Engineer: The target is K structural protein: MDLNLKVESFTQDRRDWLGSAHGTDAPVSVTLDVSKFTKATHYPDGYIKSGLPLGKITTGGKYGPYDDTATDGRQTLVGFLFTAQDVDARKVASTSVVGSMLIHCFIREAKLPVAVDAAGKTDVAGRIIFV

The starting nanobody, numbered sequentially along its chain, is: QVQLVETGGGSVQAGDSLTLSCAASERLSDIDLMGWYRQVPGKEREPVAALDLETDKINYADSVEGRFTISRDNAKNTMYLRMSSLKPEDTAVYYCAATVIPSEYDVESYWGQGTQVTVSS

The two are predicted to dock like this:
Amino acid sequence: MDLNLKVESFTQDRRDWLGSAHGTDAPVSVTLDVSKFTKATHYPDGYIKSGLPLGKITTGGKYGPYDDTATDGRQTLVGFLFTAQDVDARKVASTSVVGSMLIHCFIREAKLPVAVDAAGKTDVAGRIIFV
Amino acid sequence: QVQLVETGGGSVQAGDSLTLSCAASERLSDIDLMGWYRQVPGKEREPVAALDLETDKINYADSVEGRFTISRDNAKNTMYLRMSSLKPEDTAVYYCAATVIPSEYDVESYWGQGTQVTVSS
Repeated sequence: MDLNLKVESFTQDRRDWLGSAHGTDAPVSVTLDVSKFTKATHYPDGYIKSGLPLGKITTGGKYGPYDDTATDGRQTLVGFLFTAQDVDARKVASTSVVGSMLIHCFIREAKLPVAVDAAGKTDVAGRIIFV
Repeated sequence: QVQLVETGGGSVQAGDSLTLSCAASERLSDIDLMGWYRQVPGKEREPVAALDLETDKINYADSVEGRFTISRDNAKNTMYLRMSSLKPEDTAVYYCAATVIPSEYDVESYWGQGTQVTVSS
């Protein structure tokens, strides 16, 4: 008898990018502006993965994906998404999602869902160490 | 479950060296990452040094690079932080941290109780 158990593995978020406990008891509450996220890059499986690098949008104070080429504030890395967030693709244009962000931690760089460049590492120097 | 005990803190003068120890209750081969944080009263804890025990990669905070060296002794289940050229700015409570990753979907982290380092000018 063949039981179909495949569904569980498609939604399971990988957390092995996280290298420390600091900040996990009191992560920063953030509102994500889902309109700044791209499905192919940030939520190809219907959720934004934990460990995604985040920047703060200066107007309105929401957060989006770190983008060194942005001019709306996301060009500065602030932290990393602590928990994966489901995205309803039918509502993306009008949807904000409440999540949590780590701002003090060790990061296992090779395990991140999206790589961080040297400029991003400089932005968090003093509170985050990459290994 | 990992228990961590820091030792080696104390009072020293600027320019001196001091070595901290962090003894783990588990074999270091069963721990994925260890490191050091420090905290000055009234400020957030800040990372000092991290050691990935799987890959042997090491990195330091910019403020201590070149002065501090992290190392380990697997036989004693102990991680060390050798601090040289100490400055008054290094005065803090130093915490050992350990991270165990039982699967790629689960991460467990543990703290020691901290040890005081005081550097006088």

Analyst: All structures and outcomes here are computed predictions, not measurements.

Engineer: The first trial is E104D. In CDR3, Glu104 forms a salt bridge with target Arg14 and backbone hydrogen bonds with Arg15 and Asp16. What does the edit do to affinity?

Analyst: Nothing meaningful; predicted affinity holds steady. The shorter Asp104 keeps no stable target contact, so the contacts don't explain the tie. The starting design remains the template.

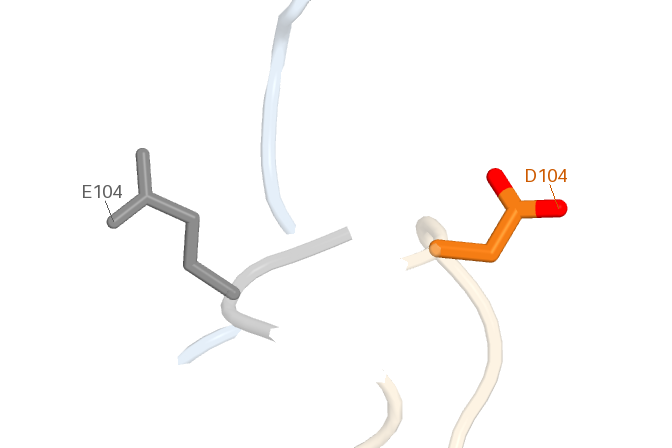
E104D, with no target residue near enough to draw; close-ups show old side chains gray, new ones orange and target residues blue. Only one of the repeated predictions is pictured each time, with dashes for its possible hydrogen bonds; the text counts only contacts that most of the models share.

Engineer: Ala50 in CDR2 rests against target Phe106. Is A50I harmful or helpful?

Analyst: Very harmful, by prediction: no reliable bound arrangement emerges. A branched isoleucine probably cannot fit where a methyl group meets the ring.

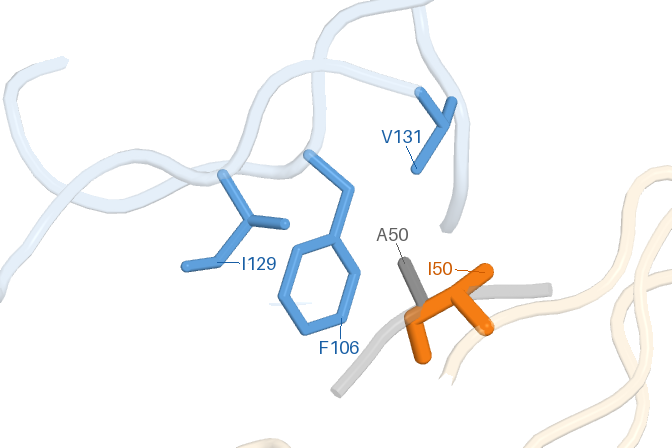
A50I with target Phe106, Ile129 and Val131.

Engineer: Leu33 in CDR1 touches target Gly19, Phe106 and Arg108. How does L33V change binding?

Analyst: It boosts predicted binding and joins the template. Val33 keeps Gly19 and Arg108 but loses Phe106. The smaller side chain may relieve crowding, though the contacts alone don't show why.

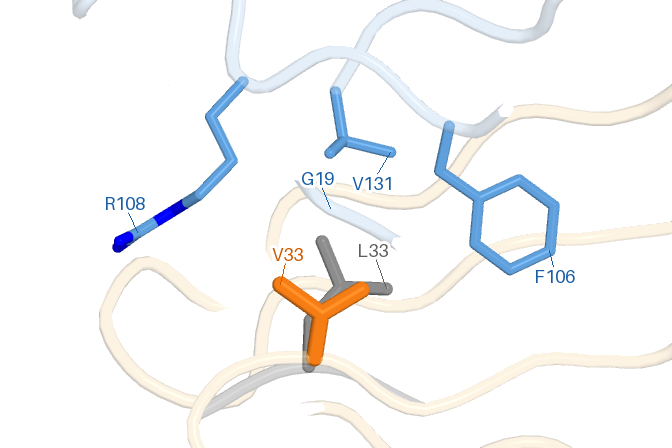
L33V with target Gly19, Phe106, Arg108 and Val131.

Engineer: Thr99 in CDR3 lies against target Gly19 and hydrogen-bonds to its backbone. What is the expected outcome of T99G?

Analyst: Likely comparable to the template, which stays. Gly99 only grazes Gly19, and nearby CDR3 contacts rearrange. The threonine's hydrogen bond appears dispensable.

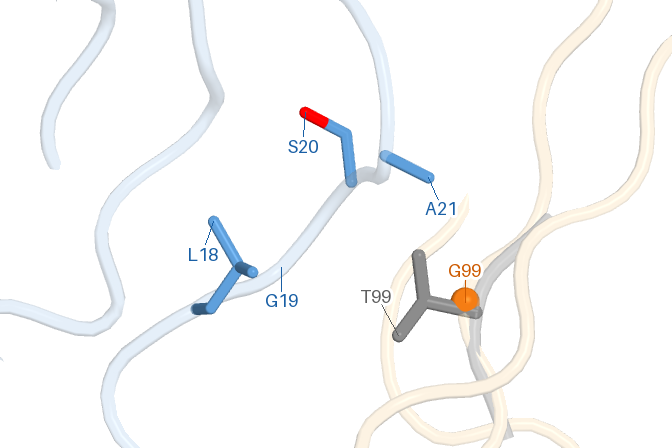
T99G with target Leu18, Gly19, Ser20 and Ala21.

Engineer: The binder's Tyr105 lies along target Gln12, Asp13 and Arg14. Which way does binding move with Y105H?

Analyst: Nowhere; the prediction stays flat, so tyrosine stays. His105 still touches Gln12 and hydrogen-bonds to the backbone of target Thr11 and Asp13, perhaps offsetting the lost packing.

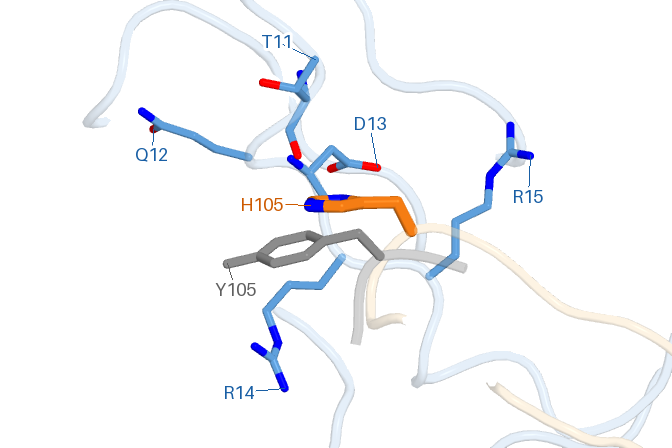
Y105H with target residues Thr11 through Arg15.

Engineer: Asn59 in CDR2 touches target Ile129 and hydrogen-bonds to the Phe130 backbone. True or false: N59Y would outperform the template.

Analyst: False; it is predicted to fall far short. Tyr59 reaches target Phe106, Ile129 and Val131, but the hydrogen bond goes and the binder shifts, costing its framework Tyr37 and Glu44 some contacts. The ring seems to fit only by displacing the binder.

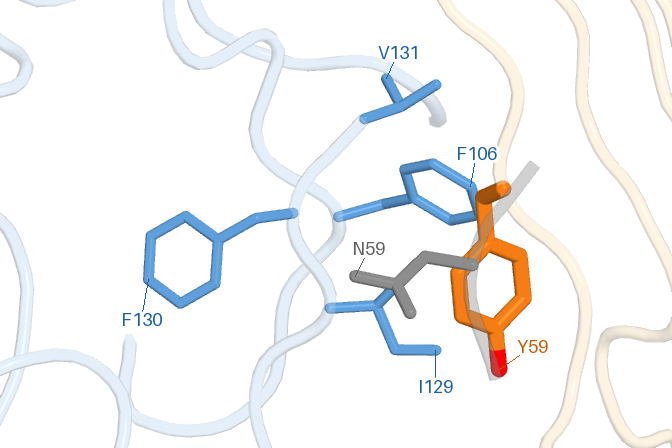
N59Y with target Phe106, Ile129, Phe130 and Val131.

Engineer: Next come G35A and E104I together. Gly35 in CDR1 just brushes target Phe106, while Glu104 holds the target loop from Arg14 to Asp16. What happens to affinity?

Analyst: Predicted affinity drops sharply, with no dependable complex. Alanine might crowd Phe106, or isoleucine might suit the charged loop poorly; this trial cannot separate them.

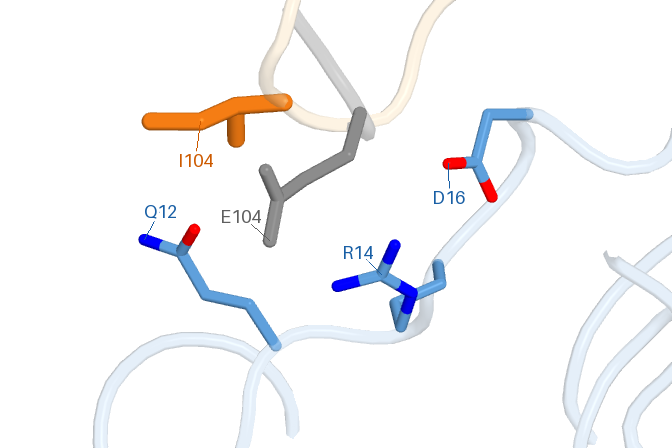
E104I, overlaid on the template's pose, with target Gln12, Arg14 and Asp16.

Engineer: Now I101E with E104P. Ile101 in CDR3 contacts target Asp16 and Arg108, and Glu104 still pairs with Arg14. Harmful or helpful?

Analyst: Helpful in the prediction, and both edits enter the template. Glu101 adds a salt bridge with Arg108. Pro104 gives up the bridge to Arg14 but still touches it, and keeps the backbone bonds to Arg15 and Asp16. The new charge pair or a stiffer loop could be responsible; neither edit is tested alone.

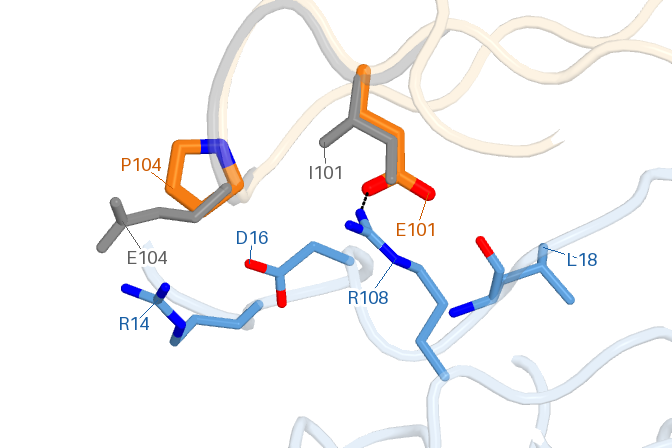
I101E and E104P with target Arg14, Asp16, Leu18 and Arg108.

Engineer: The binder's Ser109, late in CDR3, touches target Ala21 and hydrogen-bonds to its backbone. How does S109F change binding?

Analyst: It strengthens modelled binding and is carried forward. Phe109 spreads across target Leu18, Ser20, Ala21 and Thr24. Covering that uncharged patch probably outweighs the lost hydrogen bond.

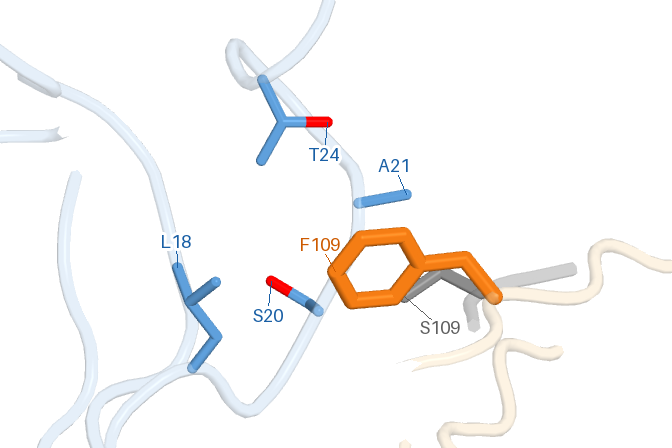
S109F with target Leu18, Ser20, Ala21 and Thr24.

Engineer: Leu51 in CDR2 makes only glancing contact with target Val131. What should we expect from L51W?

Analyst: Likely a match for the template, so leucine stays. Trp51 hardly reaches Val131 either, suggesting this side chain points away from the interface.

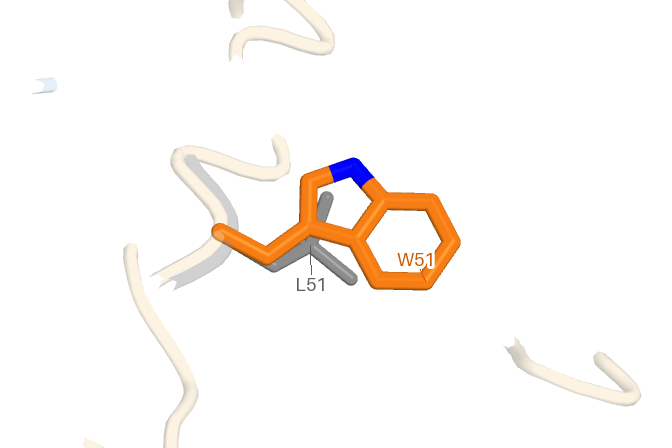
L51W, with no target residue near enough to draw.

Engineer: The binder's Phe109 covers target Leu18, Ser20, Ala21 and Thr24. Which direction does F109R take binding?

Analyst: Steeply downward in the prediction, which finds no convincing placement for the binder. That patch offers no acidic partner, so burying a positive charge there is probably costly.

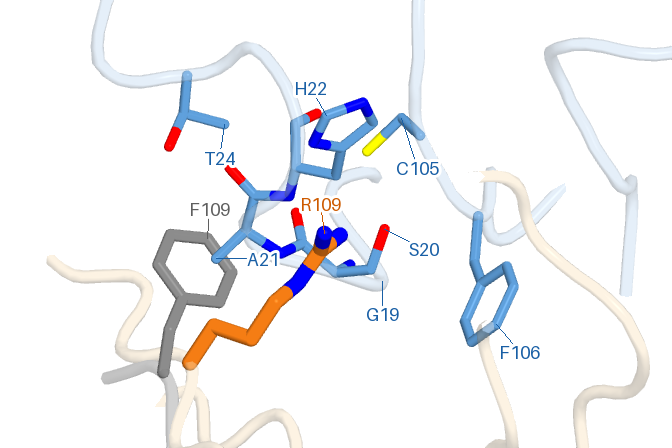
F109R, overlaid on the template's pose, with target residues including Ser20, Ala21, His22 and Thr24.

Engineer: Take K57R with E101M. Lys57 in CDR2 pairs with target Glu109 and touches Val131; Glu101 pairs with target Arg108 and touches Asp16. True or false: this variant would beat the template.

Analyst: False; it is expected to underperform. Arg57 keeps both contacts. Met101 touches target Asp16, Leu18 and Arg108 but cannot form a salt bridge. That loss is a plausible cause, although the paired edits leave it unproven.

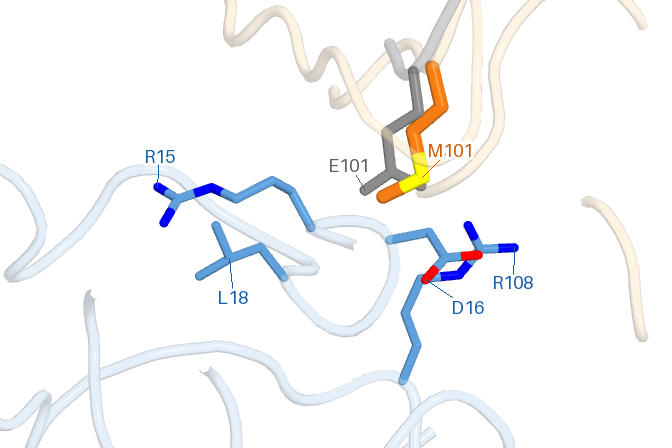
E101M with target Arg15, Asp16, Leu18 and Arg108.

Engineer: Glu54 in CDR2 forms salt bridges with target Arg108 and Lys111. What does E54Y do to affinity?

Analyst: It lowers predicted affinity. Tyr54 loses both bridges and only skims Arg108. A neutral ring seems a poor substitute for an acid between two positive charges.

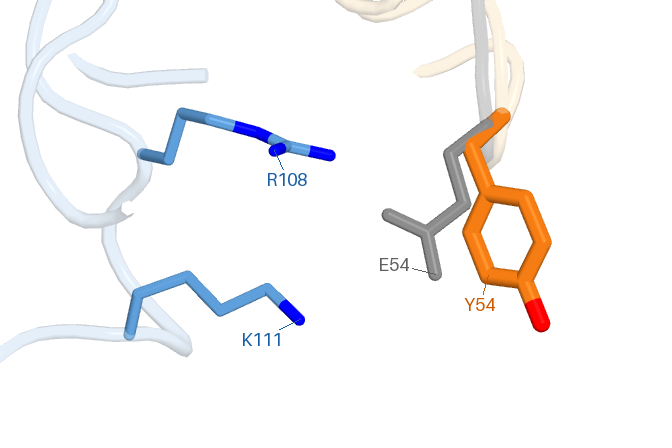
E54Y with target Arg108 and Lys111.

Engineer: Asp52, also in CDR2, pairs with target Arg108 and touches Val131. Does D52W help or harm the complex?

Analyst: It harms the predicted complex severely, leaving no trustworthy binding mode. Tryptophan removes the charge and probably adds more bulk than the site can hold.

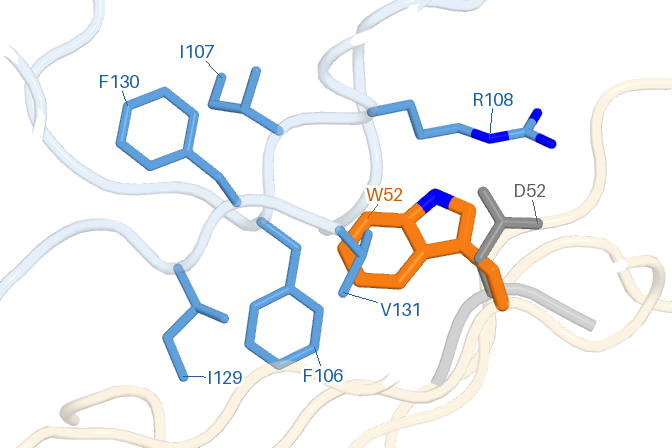
D52W, overlaid on the template's pose, with target residues including Phe106, Arg108 and Val131.

Engineer: The binder's Gly35 sits just at the edge of target Phe106. How does G35V change binding?

Analyst: It badly erodes computed binding. Val35 presses on Phe106, while the binder's Tyr37 loses its packing against target Ser20 and Phe106. Valine probably wedges the surfaces apart, which makes crowding plausible for the earlier G35A too.

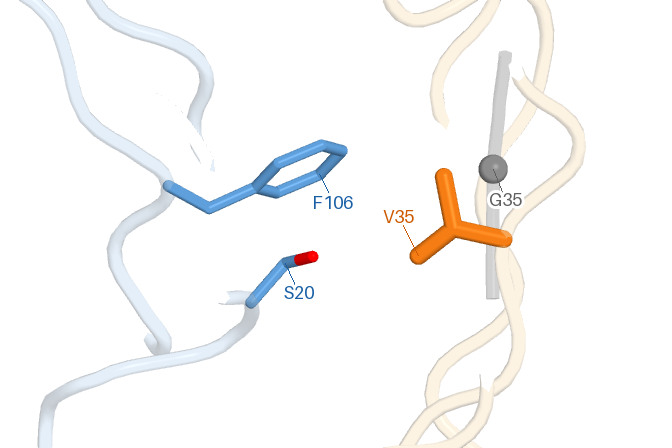
G35V with target Ser20 and Phe106.

Engineer: Back to Asp52, with its bridge to target Arg108 and contact with Val131. What is the expected outcome of D52N?

Analyst: Likely impaired relative to the template. Asn52 keeps Val131 but loses the bridge, and the binder's Glu101 now sits near the like-charged target Asp16. Since asparagine is nearly aspartate's size, the charge itself appears to matter.

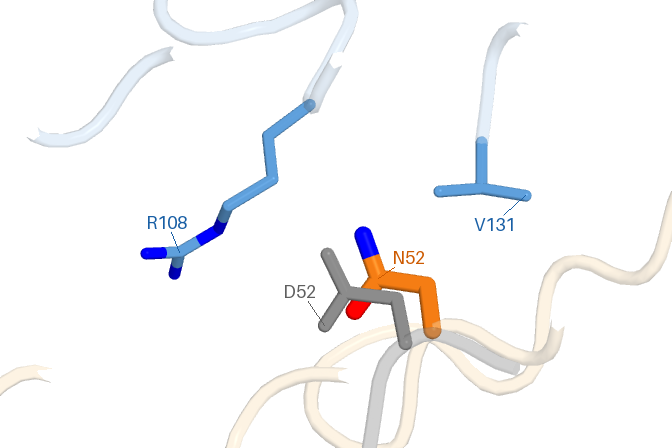
D52N with target Arg108 and Val131.

Engineer: And F109H, replacing the binder's ring over target Leu18, Ser20, Ala21 and Thr24: which way does binding go?

Analyst: Downward, as modelled. His109 keeps Leu18, Ser20 and Ala21 but misses Thr24, and the binder's Trp111 loses Ala21. A smaller, more polar ring probably covers this patch less well.

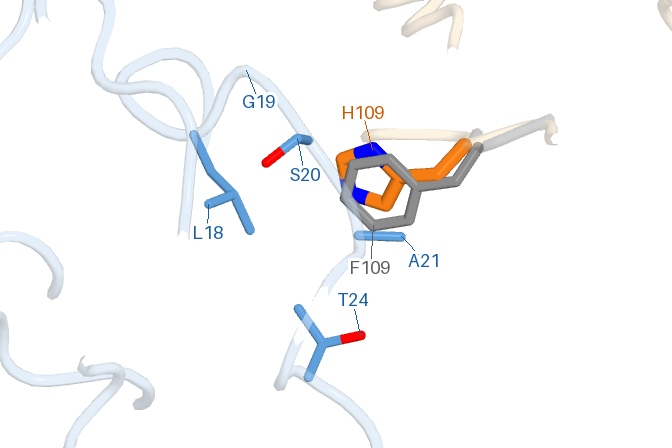
F109H with target Leu18, Gly19, Ser20, Ala21 and Thr24.

Engineer: Which design comes out best overall?

Analyst: The template carrying L33V, I101E, E104P and S109F, predicted to bind far better than the start, with a confidently modelled interface: QVQLVETGGGSVQAGDSLTLSCAASERLSDIDVMGWYRQVPGKEREPVAALDLETDKINYADSVEGRFTISRDNAKNTMYLRMSSLKPEDTAVYYCAATVEPSPYDVEFYWGQGTQVTVSS

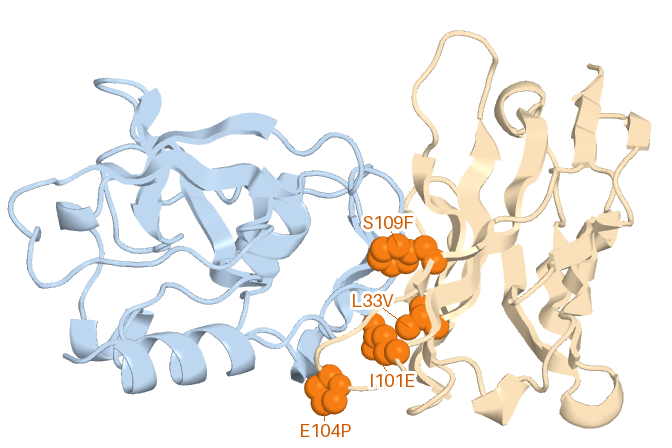
The final complex, target pale blue and binder pale orange, with side chains that differ from the start as orange spheres.

Engineer: What does this target want from a binder?

Analyst: The predictions favor acids around target Arg108: binder Asp52, Glu54, which also reaches target Lys111, and probably Glu101. They favor a large, nonpolar ring at binder position 109, over target Leu18, Ser20, Ala21 and Thr24.

Near target Phe106, they favor small binder residues: Val33, Gly35 and Ala50, with Asn59 bonding to the Phe130 backbone. The binder's framework Tyr37, Glu44, Pro47 and Trp111 supply further contacts around target His22 and Phe106, though no trial edits them. Binder positions 51, 99 and 105 tolerate the edits tried, and 104 can do without its salt bridge.

The predictions argue against extra bulk at binder positions 35, 50, 52 and 59, against removing the charge at 52 or 54, and against a positive or polar replacement for Phe109.